Mutating a nanobody against endoribonuclease YbeY

The target is endoribonuclease YbeY from unclassified Pelagibacteraceae, or possibly one domain of it. Its modelled binding site is mostly helical, with aromatic and aliphatic side chains among polar and charged ones.

Target sequence: MKIKNKKFEIEFIGDTQLKKFLRDSKDRLKKLSEYFQILHQNEDQTMITIKIVSNEEIKILNKEFRNKNKVTDVLSFPDEHAAGDIAIADSYILNKNKSINAQNFFMLVGHGLLHLFGYTHYDKQSRSNMRFLENTFMLMLGLKKVHED

The binder is a 124-residue nanobody, whose framework carries three binding loops, CDR1, CDR2 and CDR3.

Starting sequence: QVQLQESGGGLVQAGDSLRLSCAASGRNIIVEAMGWFRQAPGKEREFVAGIFWDDGSTHYADFVKGRFTISRDNVKNTVYLQMNSLKPEDTAVYYCAALIEVLYEDGSTTNFYWGQGTQVTVSS

The two are predicted to dock like this:
């Protein structure tokens, strides 16, 4: 499924369950598109791929690109062409019954986009600005604020 | 329509203080959060400080290091940024931003809004 605005396009890649969830989330996806268009003040056009991957896949990616042999919830891969990719581990967005949890999905997508657009660095020192932007994004979607940390 | 109006910018010398203000206006609005961003020439826009309306909790970028203080007036829908011990590297356009719910007869919508910006220039 693809969403786009004047500044960028996002393609979501995943299984049939993801595709159905995205179709049921059109209003939130529209707000997501508008929020990040405003925050992305550059005039560049950007093609962004967001892929839902397994824990093993994201562990391999984390080792290869971050030199960390660990499972993580989300990775952002900024590049020099203003395009980048986001990988999200499926275990972090699924409920126990294997349905997609909207709170976790949009939190990780928003977090990944903020990283990709350069609102924080990958260091652990500047979490306060991310937290404000993540929480305002989540509230805009009618979702709950993320607790500190 | 919702509007954000910044004021209080100007030219000052290093070590001086400035106080920025931003007022949100519009019919039937509820402010949920307000904050400040800045953009220096040739750089990306960056977060400075934010405050939530519900509990008054505040968030600061690391570079602030206690020099800036965000505050609010709930009744006036106004956020303030007190900037002390200003440095030449604080030179930027400062943008107000706000998360605002607009109420209609049959529902509401919540969106994020930006001001037009106010210039702060700190000479050495």
């Amino acid at each position: 499924m693809k969403i786009k605005n004047k500044k960028f396009e996002i393609e979501f890649i995943g299984d049939t369950q993801l595709k159905k969830f995205l179709r049921d989330s059109k209003d939130r996806l529209k707000k997501l598109s508008e929020y990040f268009q405003i925050l992305h003040q550059n005039e560049d056009q950007t093609m962004i791929t967001i892929k839902i991957v397994s824990n093993e896949e994201i562990k391999i990616l984390n080792k290869e690109f971050r030199n960390k042999n660990k499972v993580t919830d989300v990775l952002s891969f900024p590049d020099e062409h203003a395009a980048g990719d986001i990988a999200i581990a499926d275990s972090y967005i699924l409920n126990k019954n294997k349905s997609i949890n909207a709170q976790n999905f949009f939190m990780l997508v928003g977090h990944g986009l903020l990283h990709l657009f350069g609102y924080t660095h990958y260091d652990k020192q500047s979490r306060s600005n991310m937290r404000f932007l993540e929480n305002t994004f989540m509230l805009m979607l009618g979702l709950k604020k993320v607790h500190e940390d | 329509q919702v509007q954000l109006q910044e004021s209080g910018g100007g030219l000052v010398q290093a070590g001086d203080s400035l106080r920025l203000s931003c007022a949100a206006s519009g019919r039937n609005i509820i402010v949920e959060a307000m904050g400040w961003f800045r953009q220096a020439p040739g750089k990306e826009r960056e977060f400075v400080a934010g405050i939530f309306w519900d509990d008054g909790s505040t968030h600061y970028a690391d570079f602030v290091k206690g020099r800036f203080t965000i505050s609010r007036d709930n009744v006036k829908n106004t956020v303030y940024l007190q900037m002390n011990s200003l440095k030449p590297e604080d030179t930027a356009v400062y943008y107000c931003a706000a998360l605002i719910e607009v109420l209609y007869e049959d529902g509401s919508t919540t969106n994020f809004y930006w001001g037009q910006g106010t210039q702060v220039t700190v000479s050495s």

All structures and changes in binding described here are computed, and none is measured in the lab.

True or false: mutating the binder's Leu99 to Glu, in CDR3, would outperform the starting design.

Prediction: False, it is expected to underperform by far. Leu99 rests against target Thr136, Leu139 and Met140, whereas the mutant has no reliable modelled placement. Burying a charge in this largely nonpolar patch is probably costly.

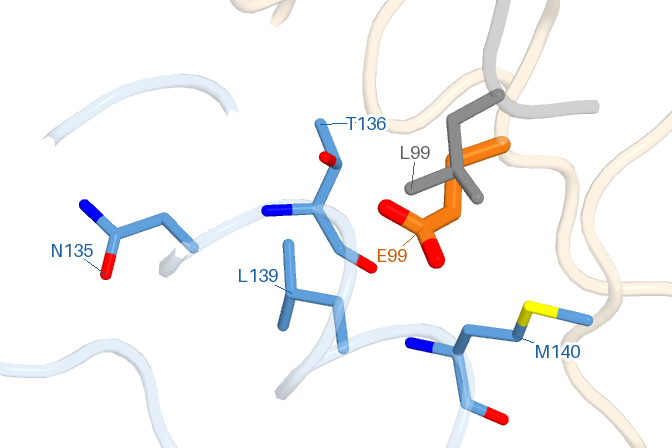
Leu99 to Glu, with the old side chain gray, the new one orange, and target Asn135, Thr136, Leu139 and Met140 blue. Here and below, any dashes link polar atoms that lie close in one sampled model; some don't hold up in repeat predictions, and the text doesn't count them.

True or false: Leu99 to Tyr makes the nanobody a weaker binder.

Prediction: True, predicted binding becomes much weaker. No convincing arrangement replaces leucine's fit against target Thr136, Leu139 and Met140. Tyrosine is uncharged, so its bulky ring or polar hydroxyl may be the obstacle.

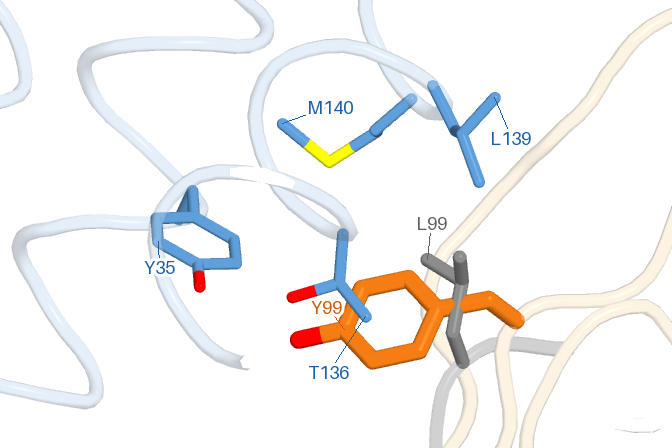
Leu99 to Tyr, with target Tyr35, Thr136, Leu139 and Met140.

If the CDR3 mutation Phe112 to Ser were made, would binding suffer?

Prediction: Yes, modelled binding suffers. Phe112 lies against target Tyr35 and Thr136, and with serine the nanobody's placement becomes uncertain. A small polar group probably cannot replace the ring's packing surface.

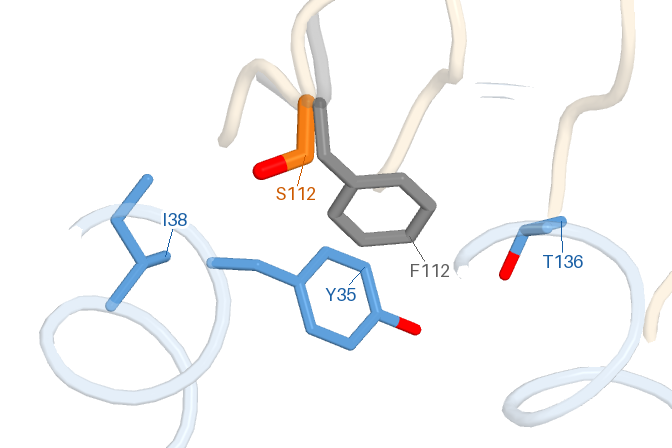
Phe112 to Ser, laid onto the earlier design's pose, with target Tyr35, Ile38 and Thr136.

Does the CDR3 mutant Thr109 to Val bind less well than the best design so far?

Prediction: No, it is expected to bind about as well. Thr109 only grazes target Lys31, and the similarly sized valine makes no lasting contact, so the hydroxyl seems to add little in this design. The mutation is not kept.

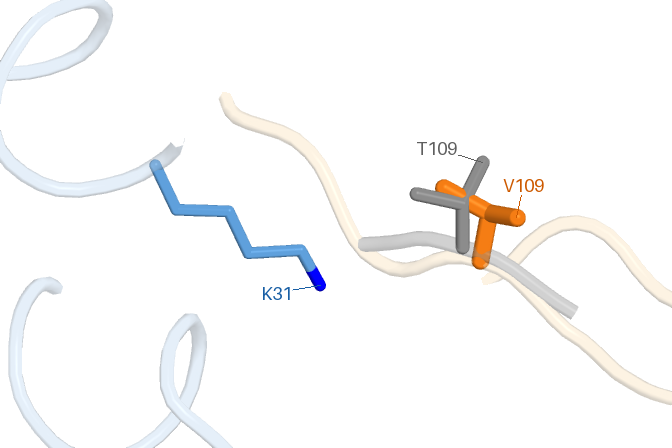
Thr109 to Val, with target Lys31.

What does Gly50 to Leu, in CDR2, do to complex formation?

Prediction: Complex formation is predicted to be strongly disfavored. Gly50 sits just within reach of target Phe132, and the mutant cannot be placed with confidence. Leucine probably crowds the space that the target's ring occupies.

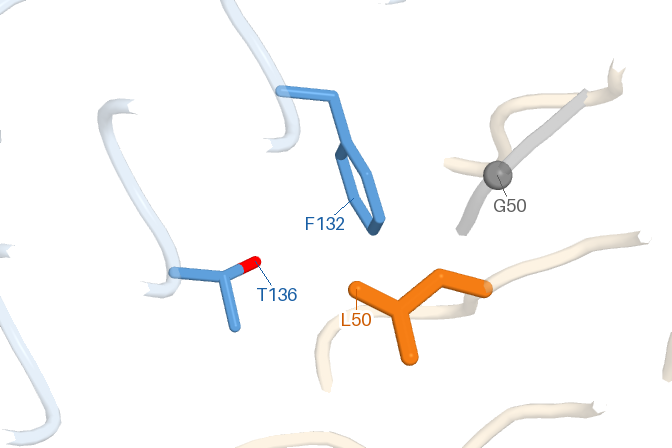
Gly50 to Leu, with target Phe132 and Thr136.

Should Leu99 to His be considered a downgrade from the best design so far?

Prediction: Yes, a large downgrade. Leucine's packing with target Thr136, Leu139 and Met140 again gives way to an uncertain complex. Together, glutamate, tyrosine and histidine suggest that this patch prefers a nonpolar side chain of leucine's shape.

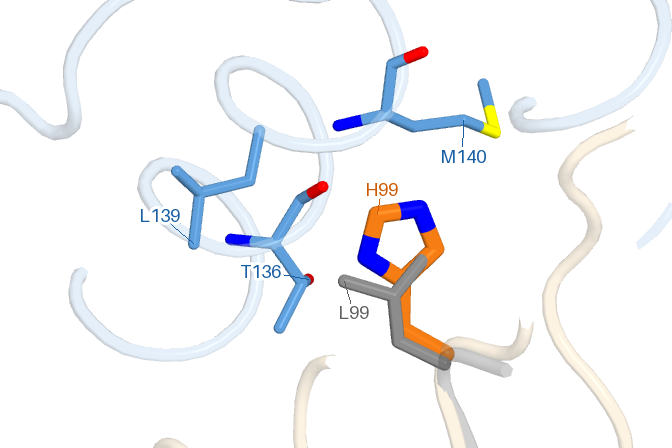
Leu99 to His, with target Thr136, Leu139 and Met140.

True or false: the CDR3 mutant Glu101 to Leu would outperform the best design so far.

Prediction: True, it is expected to bind better. Neither residue touches the target consistently, so contacts do not explain the gain. Removing the charge or adding nonpolar surface might help the loop settle. Leu101 is carried forward.

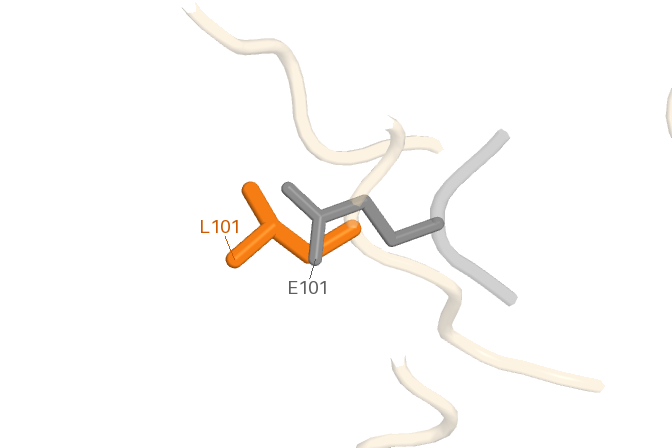
Glu101 to Leu, with no target residue close enough to be drawn.

True or false: adding Gly50 to Tyr makes the nanobody a weaker binder.

Prediction: True, computed binding is far weaker. Glycine's light touch on target Phe132 is replaced by no dependable fit. Aromatic rings can stack, but as with leucine, there seems to be too little room.

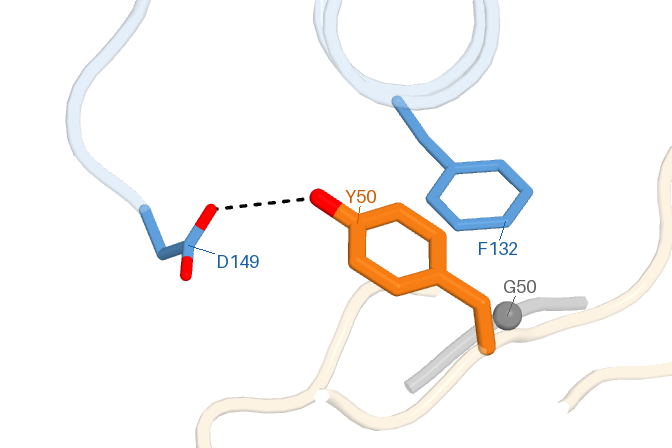
Gly50 to Tyr, with target Phe132 and Asp149.

If the CDR2 mutation Asp54 to Trp were made, would binding suffer?

Prediction: Yes, predicted binding suffers greatly. Asp54 forms a salt bridge with target Lys145, while the mutant has no well-defined position on the target. Neutral tryptophan cannot supply that charge pairing, and its bulk may add to the cost.

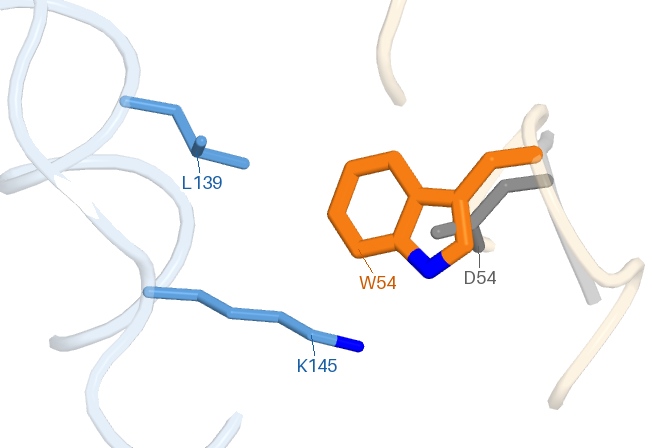
Asp54 to Trp, with target Leu139 and Lys145.

Does the CDR3 mutant Asn111 to Gly bind less well than the best design so far?

Prediction: No, it is predicted to bind better. Asn111 brushes target Lys31, and Gly111 brushes target Met140 instead. Such faint contacts hardly explain the gain, though glycine's flexible backbone may help neighboring binder residues Thr110 and Phe112 fit. Gly111 is kept alongside Leu101.

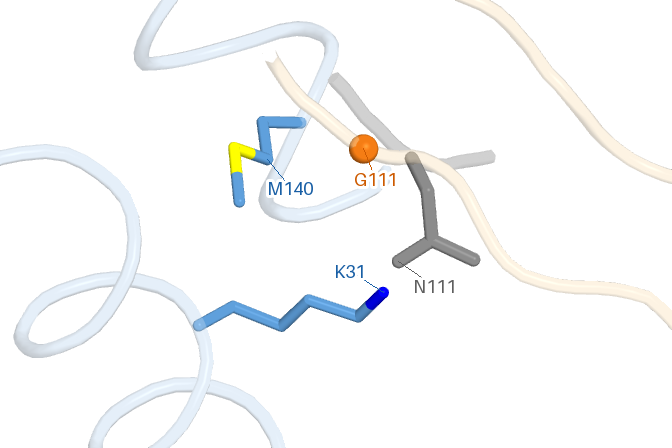
Asn111 to Gly, with target Lys31 and Met140.

How does Phe52 to Ser, in CDR2, affect complex formation?

Prediction: Complex formation is expected to be heavily disfavored. Phe52 nestles among target Phe132, Asn135, Thr136, Leu139 and Lys145, and no trustworthy complex emerges with serine. So short a side chain probably leaves this broad surface uncovered.

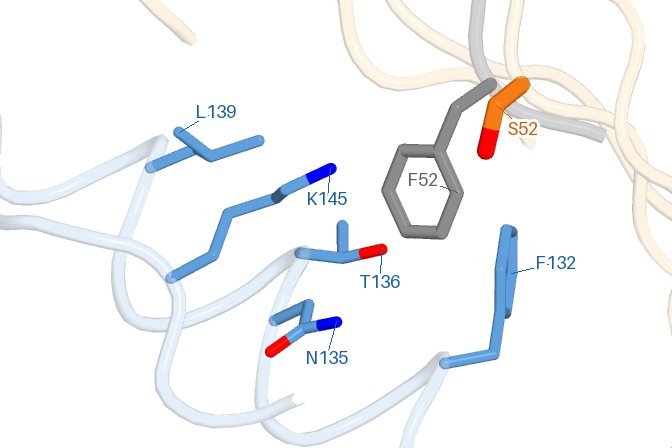
Phe52 to Ser, with target Phe132, Asn135, Thr136, Leu139 and Lys145.

Is Phe52 to Gln a downgrade from the best design so far?

Prediction: Yes, a steep downgrade. In place of the ring's broad packing, glutamine only skims target Phe132 and Lys145. Like serine, it appears to lack the necessary nonpolar surface.

Elsewhere, binder Phe37 and His59 lose their packing with target Leu133 and Arg131, respectively, and binder Thr109 loses a hydrogen bond it makes to target Lys31 in the best design so far. Binder Glu44 now meets target His40, and the backbone of binder Tyr60 hydrogen-bonds to target Gln125 and Asn129, but these gains evidently do not compensate.

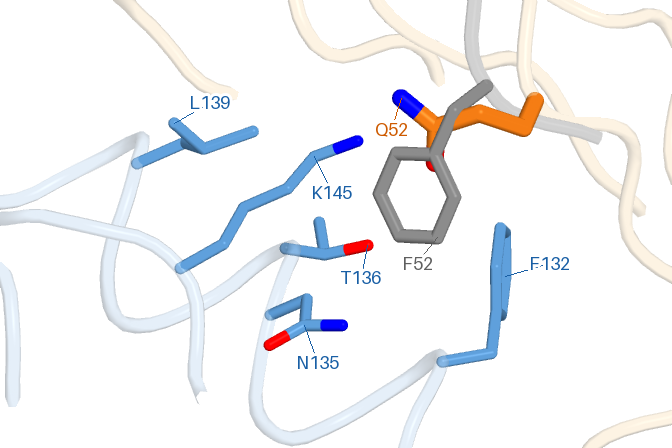
Phe52 to Gln, with target Phe132, Asn135, Thr136, Leu139 and Lys145.

True or false: the Gly50 to Pro mutant would outperform the best design so far.

Prediction: False, it is expected to fall far short. Glycine lightly contacts target Phe132, whereas proline leaves the binding arrangement unresolved. Proline may strain the backbone, but crowding is the simplest explanation that also covers leucine and tyrosine.

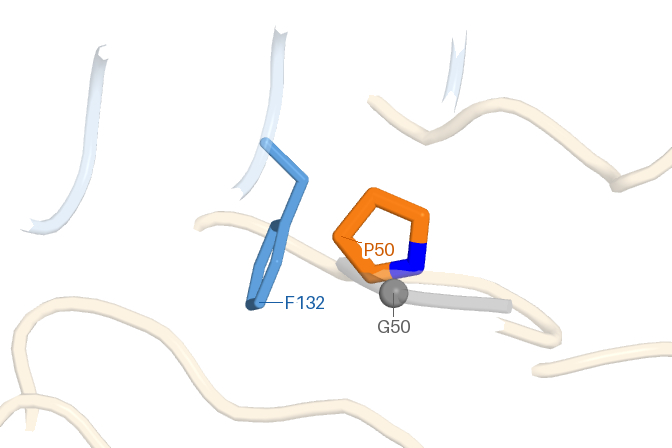
Gly50 to Pro, with target Phe132.

True or false: His59 to Arg, in CDR2, makes the nanobody a weaker binder.

Prediction: True, modelled binding weakens sharply. His59 lies against target Arg131 and Phe132. Arginine keeps only the contact with Phe132, which binder Phe37 now also touches. Its positive charge may repel target Arg131, or its long chain may fit less neatly than histidine's ring.

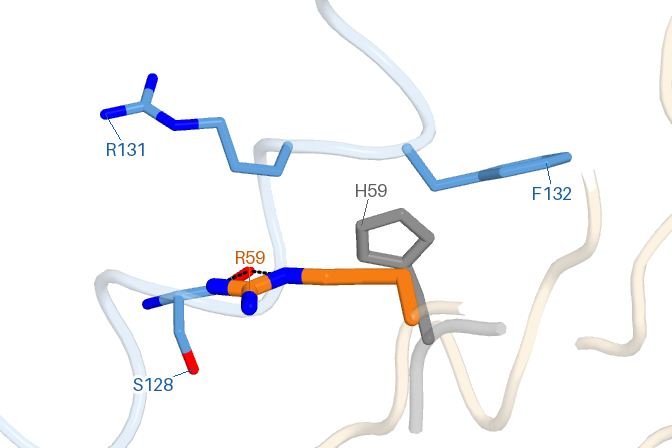
His59 to Arg, with target Ser128, Arg131 and Phe132.

If the CDR1 mutation Glu32 to Tyr were made, would binding suffer?

Prediction: Yes, binding is expected to suffer. Glu32 has marginal contact with target Leu139, and tyrosine finds no consistent partner. That small difference does not clearly account for the loss.

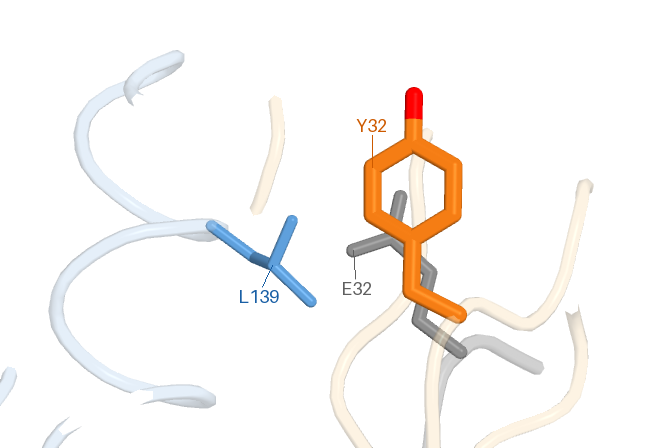
Glu32 to Tyr, with target Leu139.

Does the CDR1 mutant Ala33 to Gly bind less well than the best design so far?

Prediction: Yes, it is predicted to bind far less well. Alanine's methyl group presses against target Phe132, and without it the nanobody's placement is doubtful. Glycine may leave a gap, loosen the loop, or both.

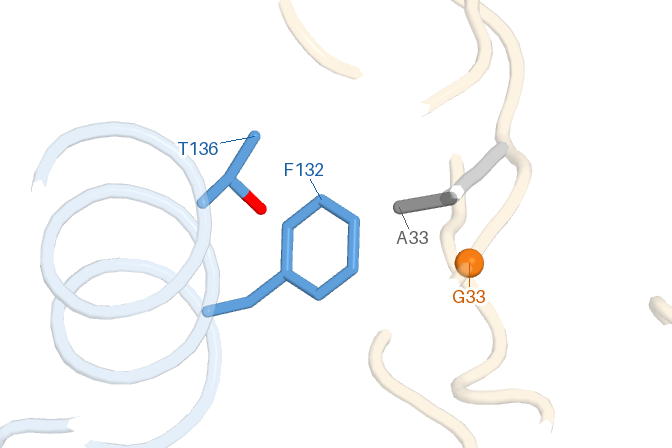
Ala33 to Gly, with target Phe132 and Thr136.

The best design overall combines Glu101 to Leu with Asn111 to Gly. Its predicted binding is far better than the starting design's, with moderate confidence in the modelled interface.

Final sequence: QVQLQESGGGLVQAGDSLRLSCAASGRNIIVEAMGWFRQAPGKEREFVAGIFWDDGSTHYADFVKGRFTISRDNVKNTVYLQMNSLKPEDTAVYYCAALILVLYEDGSTTGFYWGQGTQVTVSS

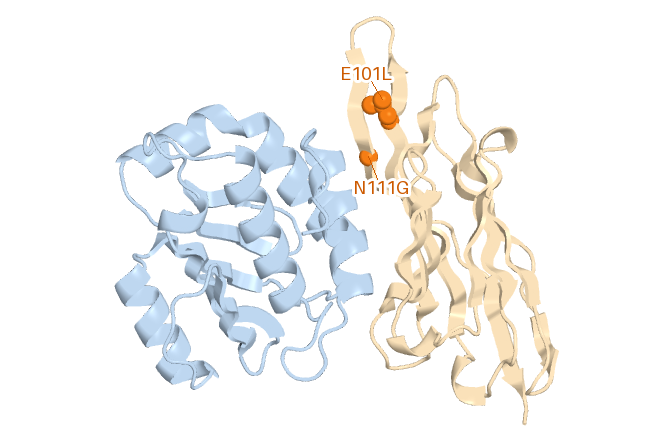
The final complex, with the target pale blue, the binder pale orange, and the mutations Glu101 to Leu and Asn111 to Gly as orange spheres.

The predictions favor a close fit around target Phe132, with a methyl group at binder position 33, glycine at 50, phenylalanine at 52, and histidine over arginine at 59. They also favor leucine at 99 against target Thr136, Leu139 and Met140, an aromatic ring at 112 beside target Tyr35, and an acidic residue at 54 facing target Lys145. In the final model, binder Asp55 also pairs with that lysine, binder Thr109 and Thr110 hydrogen-bond to target Lys31, and framework residues Phe37, Phe47 and Trp114 add packing.

The predictions disfavor filling the space at binder position 50, putting charged or ring-bearing residues at 99, trading the rings at 52 or 112 for smaller polar groups, and placing tyrosine at 32. They favor preserving the main contacts while adjusting CDR3 where it has little or no contact with the target, with leucine at 101 and glycine at 111.